User: An exposed phenylalanine, on a helix beside a methionine, marks this site on an HPr domain-containing protein from Bacillota. How does my antibody Fv meet it?

Target: MKTVQVYLNSIQKVNSFSHELEQFDNDFDLVSGRYIVDAKSVMGIFSLDLNEPTTLNIHATDSEMGPILEAIKPYIVSEDPK

Starting Fv: VH: QVQLQESGPGLVKPSETLSLTCTVSGFSLSFYLIHWVRQAPGKGLEWLGVINPLGTPSYNTPFTSRLTISVDTSKNQFSLKLSSVTAADTAVYYCARSVQFVFDHWGQGTLVTVSS VL: EIVLTQSPDFQSVTPKEKVTITCRASQSVGDGLHWYQQKPDQSPKLLIKHASTLVSGIPSRFSGSGSGTDFTLTINSLEAEDAATYYCQQNRPDSSTFGQGTKLEIK

Predicted structure:
């Protein structure tokens, strides 16, 4: 499992992010404080506070990870986003 | 500040379609879910459904065949349509905003009476 | 579907008493249980979120406890303005459930 920060601060980002993840059979969790939602669920994503970066947990093997990270690269923020 | 206000006809005839609008202000629709909840006179709260900013709804199971929830984000408006109404659909109808799984703001409610 | 069952349905209470209301979920909701107050002819108002977190502006005589399936709302030293109907609620991203309500009246 790998953990990255994503920033989904628009309707378009939420829609495209969820769509990108749907091409993979892996499990993905978005985590915001006490809340964990399926990152493929648009309704679940909008249940979170999207004004701040959220944590994405990626349940994938080492060989699967590269394509996943490349697909979601536009949404990833660094550990120090500024 | 944050406001939600329901509007629509107060009286609907049996078998017709109940149609309501929720007009919102004071917050960005891009980041919130909007729910519809009703309360029959003297009864408890009944959740009807929810809609996300993309316009995709989810409905309480008993209402899936009769309920349509929609959004027009350019007008800050949400709509509810309930078809084939009966006296059992007489209720106060609320819209409510949710974030982090709680309903933090509610409209004032609008009474809809289903009567011949 | 998650069913929330409140107890009691109705309680007549005296000012300054301690009042407890319970909510039981048909399956675990973790701490994802919330409490609302509704006075006659008014919209519901959020009191307690996430089982025990008091919402800003709500008097400290209100408190909540519990996790999993069993939850309690407590009003320490009841005041006359607390006469209302109280609802518990759980939420999932695409569904929500309310308890049937508990009506408190002042003797």
């Amino acid at each position: 499992m790998k953990t990255v920060q994503v920033y989904l601060n628009s309707i378009q980002k939420v829609n495209s992010f969820s769509h990108e993840l749907e091409q993979f059979d892996n499990d993905f969790d978005l985590v915001s404080g006490r809340y964990i939602v399926d990152a493929k669920s648009v309704m679940g994503i909008f249940s979170l506070d999207l004004n701040e970066p959220t944590t994405l947990n990626i349940h994938a093997t080492d060989s699967e990870m590269g394509p996943i990270l490349e697909a979601i690269k536009p949404y990833i923020v660094s550990e120090d986003p500024k | 500040q944050v406001q939600l206000q329901e509007s629509g006809p107060g009286l609907v005839k049996p078998s017709e379609t109940l149609s309501l609008t929720c007009t919102v202000s004071g917050f960005s629709l891009s980041f919130y879910l909007i729910h519809w909840v009703r309360q029959a006179p003297g009864k408890g709260l009944e959740w009807l459904g929810v809609i996300n900013p993309l316009g995709t709804p989810s409905y309480n199971t008993p209402f899936t065949s009769r309920l349509t929830i929609s959004v027009d984000t350019s007008k800050n408006q949400f709509s509810l349509k309930l078809s084939s109404v009966t006296a059992a659909d007489t209720a106060v109808y609320y819209c409510a905003r949710s974030v982090q799984f709680v309903f933090d703001h509610w409209g004032q409610g609008t009474l809809v009476t289903v009567s011949s | 579907e998650i069913v929330l069952t409140q107890s009691p349905d109705f309680q007549s209470v005296t000012p300054k008493e301690k009042v407890t209301i319970t909510c039981r979920a048909s399956q675990s909701v973790g701490d994802g249980l919330h409490w609302y107050q509704q006075k006659p002819d008014q919209s519901p108002k959020l009191l307690i979120k996430h089982a025990s977190t008091l919402v800003s502006g709500i008097p400290s005589r209100f408190s909540g406890s519990g996790s999993g399936t069993d939850f309690t709302l407590t009003i320490n030293s009841l005041e006359a303005e607390d006469a209302a109907t109280y609802y518990c609620q759980q939420n999932r991203p695409d569904s929500s459930t309310f308890g049937q309500g508990t009506k408190l009246e002042i003797k």

Expert: All structures and binding effects here come from computation, not measurement. Antibody residues carry H: or L: for the heavy or light chain, target residues have no prefix, and numbering runs sequentially along each chain.

That phenylalanine, Phe46, lies against H:Leu33, H:Asn52, H:Pro53 and H:Leu54, and forms a nonpolar patch with Ile11, Val42 and Met43. CDR-H1 also reaches the loop residues Asn9 and Leu50, while CDR-H3 covers Tyr35 and Ser47. The light chain adds a salt bridge from L:Asp31 to Arg34.

User: Call the best design so far the template. The first round pairs H:S30D with H:V99L. Is that worth synthesizing for tighter binding?

Expert: Yes, the prediction favors it, and it becomes the template. In CDR-H1, H:Asp30 rests on Ile11 as the serine does. In CDR-H3, H:Val99 only grazes Ser47, whereas the longer leucine also brushes Leu48 and Asp49. The extra reach may help, but this round cannot separate the two substitutions.

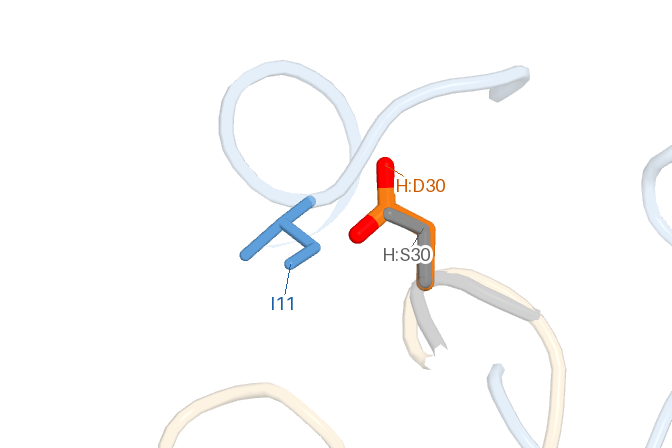
H:S30D beside Ile11, with the old side chain gray, the new one orange and the target blue. Only one of the repeated predictions is pictured each time, with dashes for its possible hydrogen bonds; a bond that most other predictions lack is treated as absent in the text.

User: Judge H:L33I with H:F101Y: does binding drop?

Expert: Yes, predicted binding drops sharply. In the template, H:Leu33 sits on Met43, Phe46 and Ser47, and H:Phe101 on Tyr35, Val37 and Ser47. The variant cannot be placed reliably on the target, so its contacts are unknown. An earlier branch in the side chain or an added hydroxyl might disrupt such close packing.

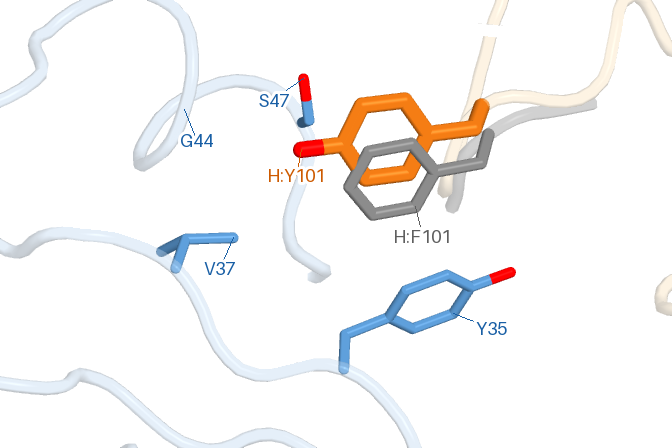
H:F101Y with Tyr35, Val37, Gly44 and Ser47.

User: Is the variant with H:F31L and L:N91L a poorer binder than the template?

Expert: No, it is a better binder in the model, and both substitutions carry forward. H:Leu31 keeps the phenylalanine's contacts with Asn9 and Leu50 and adds Ser10, perhaps fitting these loops better than a flat ring. H:Leu99 also settles against Asp49. Neither L:Asn91 nor L:Leu91, in CDR-L3, holds a steady target contact, so any contribution there is probably indirect.

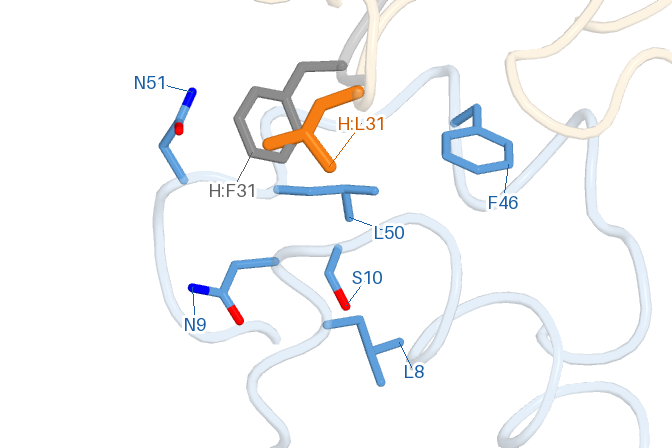
H:F31L near Asn9, Ser10, Leu50 and Asn51.

User: Predict the direction in which H:D30W plus H:P57I shifts affinity.

Expert: Downward; affinity likely drops. H:Trp30 spreads beyond the aspartate's partner, Ile11, onto Asn9, Ser10 and Leu50. H:Leu31 loses those same residues and meets Asn51 instead, suggesting that the bulky indole displaces its neighbor. In CDR-H2, H:Ile57 only skims Met43, like the proline.

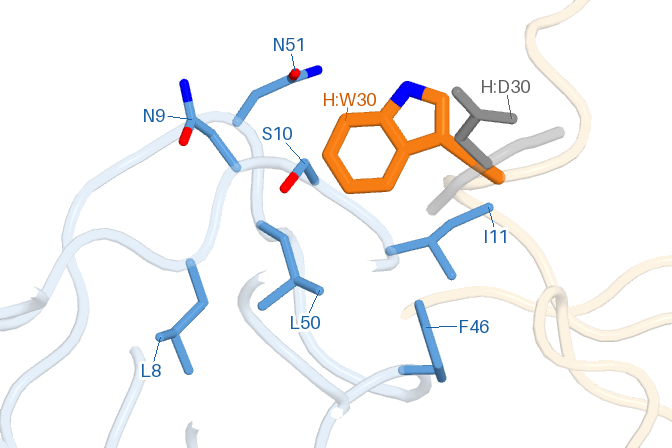
H:D30W with Asn9, Ser10, Ile11 and Leu50.

User: Is H:I34W worth making if I want tighter binding?

Expert: Yes, it is predicted to bind better and joins the template. The contacts do not explain why, since neither side chain steadily touches the target. The position follows H:Leu33, so tryptophan might support CDR-H1 from within the antibody.

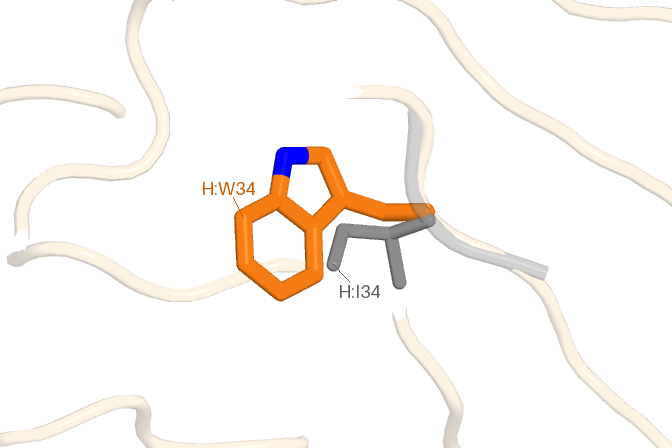
H:I34W, with no target residue close enough to draw.

User: Does binding drop with H:D30V?

Expert: No, it holds steady in the prediction, so the template keeps H:Asp30. Both side chains lie against Ile11. A nonpolar valine might seem the better partner for isoleucine, but it reaches nothing new.

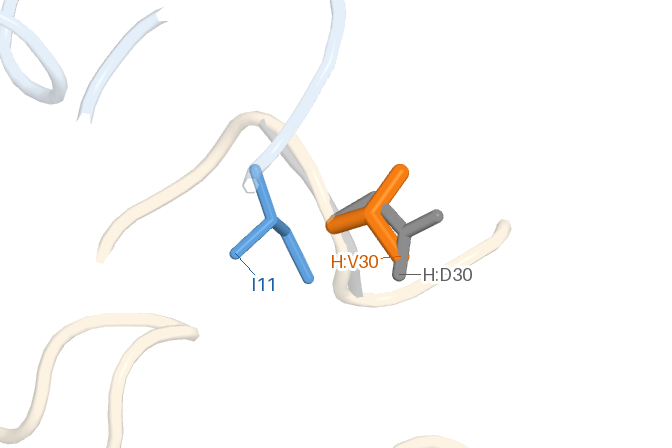
H:D30V beside Ile11.

User: Is H:L33D a poorer binder than the template?

Expert: Yes, it is computed to be far poorer. H:Asp33 still touches Phe46 and forms a hydrogen bond to Ser47, but the leucine's packing against Met43 and Ser47 is gone. Burying a carboxylate on this nonpolar helix face means stripping away its water, which probably costs much more than the hydrogen bond returns.

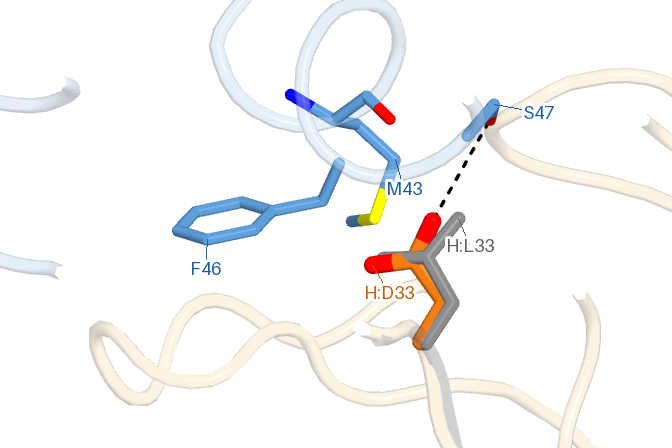
H:L33D with Met43, Phe46 and Ser47.

User: Which way does H:P57A move affinity?

Expert: Neither way; affinity is likely unchanged, and the proline stays. Alanine makes the same glancing contact with Met43, so the proline's rigid ring appears unnecessary at this edge of CDR-H2.

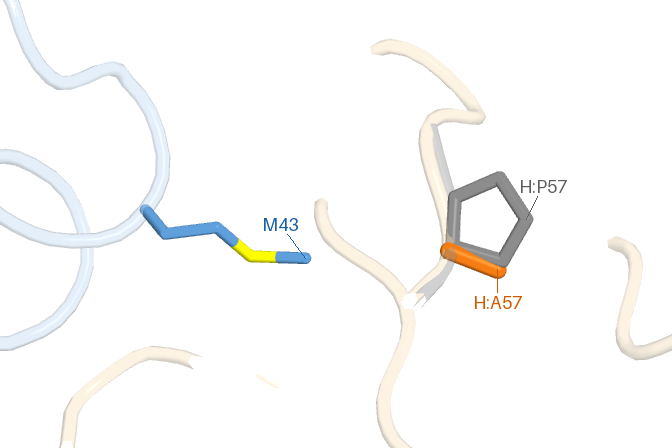
H:P57A near Met43.

User: Is H:L99Q with L:D94G worth synthesizing for a tighter hold?

Expert: Probably not; modelled binding looks unchanged, and neither is kept. H:Gln99 lies against Asp49 as leucine does and adds a hydrogen bond to it. L:Gly94, like the aspartate, hardly reaches Met43, while H:Asn52 loses its Met43 contact. The changes may cancel, or the new bond may simply replace one with water.

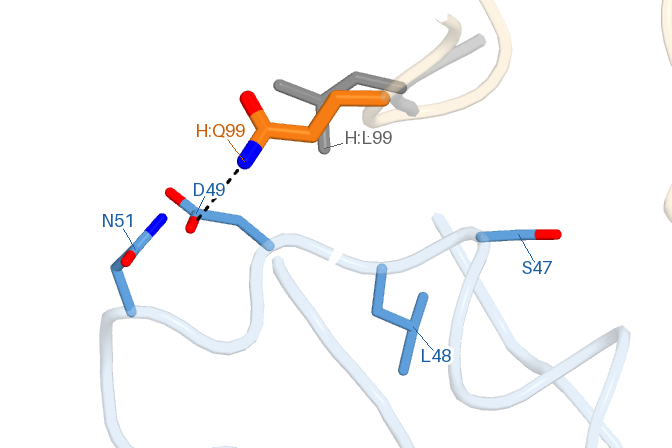
H:L99Q with Ser47, Leu48, Asp49 and Asn51.

User: Judge H:L31F together with H:L99V: does binding fall?

Expert: Yes, it is expected to fall. H:Phe31 retains Asn9 and Leu50 but misses Ser10, and H:Val99 gives up Asp49 for a faint touch on Ser47. H:Tyr32 gains packing and a hydrogen bond with Asp49, apparently too little to compensate. Both substitutions restore starting residues, so at least one of the leucines seems to matter.

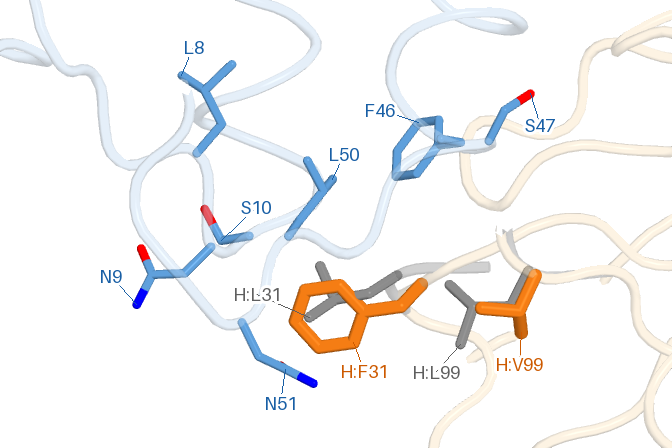
H:L31F and H:L99V with Asn9, Ser10, Ser47 and Leu50.

User: Do H:D30S and H:L54I make a poorer binder than the template?

Expert: No, an equivalent one by prediction, so the template stands. H:Ser30 keeps the Ile11 contact. H:Ile54 holds Asn15, Val42 and Phe46 but lets go of Ile11. Elsewhere, H:Asn52 gains Val42 and H:Leu31 loses Ser10. A nonpolar side chain of the same size seems to cover enough of the patch.

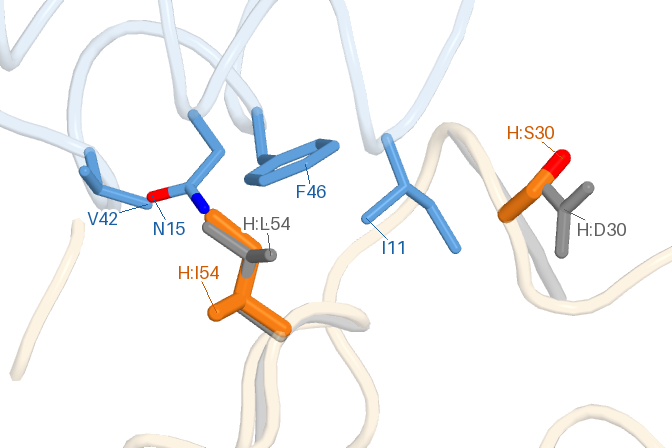
H:L54I and H:D30S with Ile11, Asn15, Val42 and Phe46.

User: Predict how affinity shifts with H:L31T and L:P93Q.

Expert: Downward; it likely weakens. The shorter H:Thr31 keeps only Leu50, losing Asn9 and Ser10. L:Gln93 preserves the proline's contacts with Met43 and Gly44 and adds a hydrogen bond to Ser41. Reduced loop coverage could be responsible, as could a looser CDR-L3 without its proline.

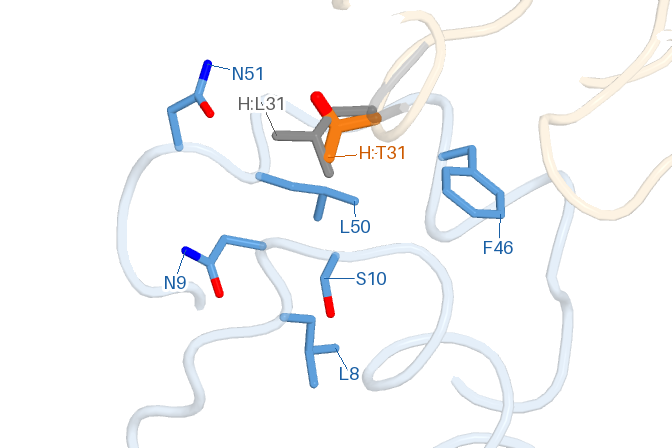
H:L31T near Asn9, Ser10 and Leu50.

User: Would H:P53Q with H:P57V be worth making for tighter binding?

Expert: No, it is predicted to bind worse. H:Pro53 spans Ile11 and Phe46, whereas glutamine touches only Ile11. H:Val57 still just skims Met43. H:Thr56 gains Met43, but H:Val50 loses it, H:Leu54 loses Ile11, and H:Tyr32 loses a hydrogen bond to Asn51. This suggests that CDR-H2 shifts. Since H:Pro57 tolerates alanine, H:P53Q is the likelier cause, though it is not isolated.

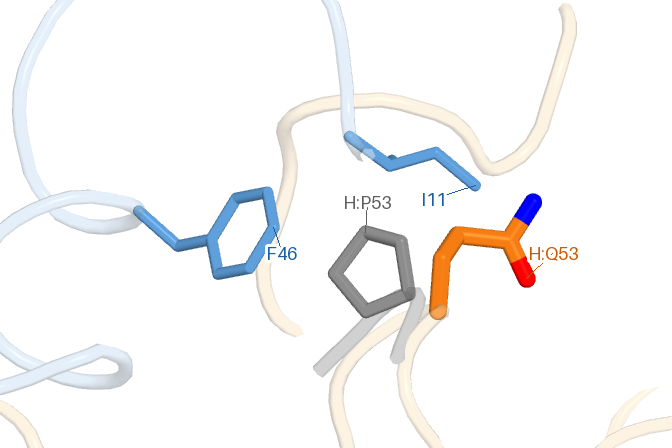
H:P53Q with Ile11 and Phe46.

User: Judge H:D30S plus H:S58E: does binding weaken?

Expert: No, computed binding holds steady, and neither is adopted. H:Ser30 stays on Ile11. In CDR-H2, H:Glu58 lies against Met43, which the shorter serine scarcely reaches. Several antibody residues already cover that methionine, so further contact may add little.

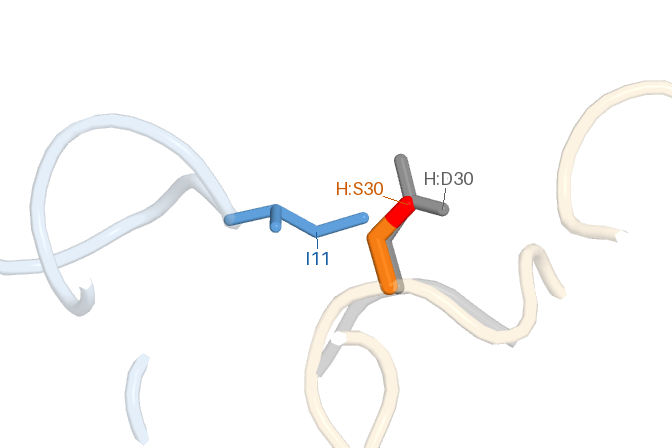
H:D30S beside Ile11.

User: Is H:D30S with H:N52D a poorer binder?

Expert: No, it is modelled as equivalent, leaving the template as it is. H:Ser30 again meets Ile11. H:Asp52 keeps the asparagine's contact with Phe46 but loses Met43, which H:Ser58 picks up. Aspartate closely matches asparagine in shape, which may explain why it is tolerated here and not in place of H:Leu33.

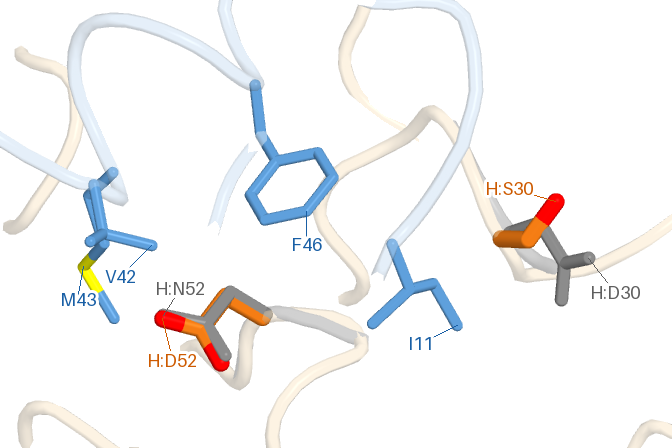
H:N52D and H:D30S with Ile11, Val42, Met43 and Phe46.

User: In which direction does H:P57I alone shift affinity?

Expert: Neither; expected affinity is unchanged, and proline remains. Isoleucine likewise only brushes Met43, though H:Thr56 now rests on it. This points to the tryptophan as the source of the loss when H:P57I is paired with H:D30W.

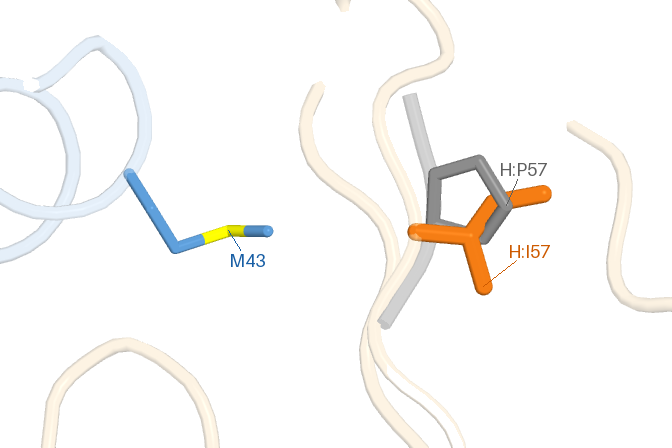
H:P57I near Met43.

User: Is L:H50D worth synthesizing to tighten binding?

Expert: Probably not; predicted binding looks the same, so histidine stays. In CDR-L2, both side chains lie against Arg34 and Tyr35 and form a hydrogen bond to Tyr35. Aspartate adds a salt bridge with Arg34, but that arginine already pairs with L:Asp31, and the cost of desolvating another charge may offset the attraction.

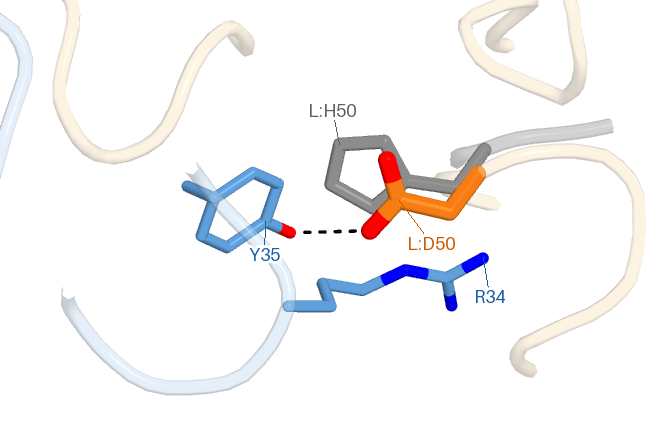
L:H50D with Arg34 and Tyr35.

User: Judge H:D30S by itself: does binding drop?

Expert: No, it holds steady in the model, and the template is unchanged. Serine and aspartate both rest on Ile11, so the charge appears dispensable. By inference, the gain in the first round probably comes from H:V99L.

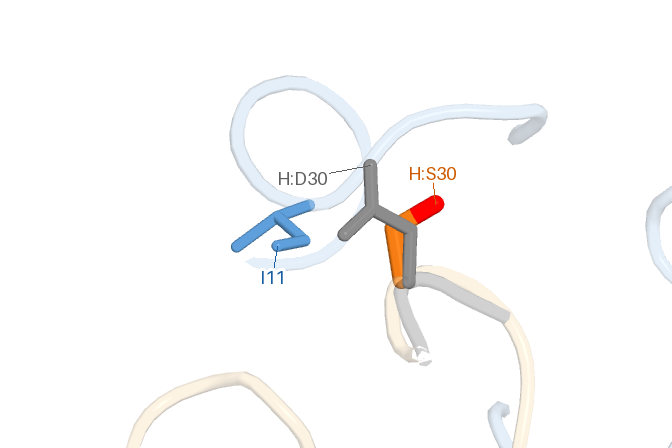
H:D30S next to Ile11.

User: Which design ranks best overall?

Expert: The one carrying H:S30D, H:F31L, H:I34W, H:V99L and L:N91L. It is predicted to bind far better than the start, with a confidently modelled interface.

Its sequence: VH: QVQLQESGPGLVKPSETLSLTCTVSGFSLDLYLWHWVRQAPGKGLEWLGVINPLGTPSYNTPFTSRLTISVDTSKNQFSLKLSSVTAADTAVYYCARSLQFVFDHWGQGTLVTVSS VL: EIVLTQSPDFQSVTPKEKVTITCRASQSVGDGLHWYQQKPDQSPKLLIKHASTLVSGIPSRFSGSGSGTDFTLTINSLEAEDAATYYCQQLRPDSSTFGQGTKLEIK

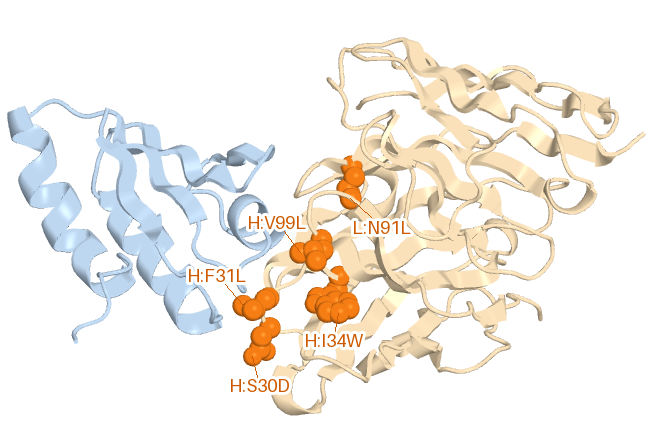
The whole final complex, with the target pale blue, the antibody pale orange and the side chains that differ from the start as orange spheres.

User: What does this target want from a binder?

Expert: The predictions favor nonpolar cover over Ile11, Val42, Met43 and Phe46. That means leucine at H:33, probably proline at H:53, and leucine or isoleucine at H:54, with H:Val50 and L:Pro93 against Met43. Alongside, H:Phe101 covers Tyr35, Val37 and Ser47, the H:Gln100 backbone forms a hydrogen bond with that of Ser47, and L:Asp31 pairs with Arg34. Histidine or aspartate at L:50 supplies a hydrogen bond to Tyr35.

At the target's loops, they favor leucine at H:31 and a side chain at H:99 long enough to reach Asp49, although that evidence comes from paired substitutions. Away from the target, tryptophan at H:34 helps on its own, while the role of L:Leu91 is unresolved. Small residues are interchangeable at H:30, and H:57 is permissive.

They weigh most heavily against aspartate at H:33 and against combining H:L33I with H:F101Y, and they also disfavor a bulky residue at H:30 that crowds its neighbor. No variant that adds a hydrogen bond or salt bridge is predicted to bind better, so avoid trading close nonpolar packing for one.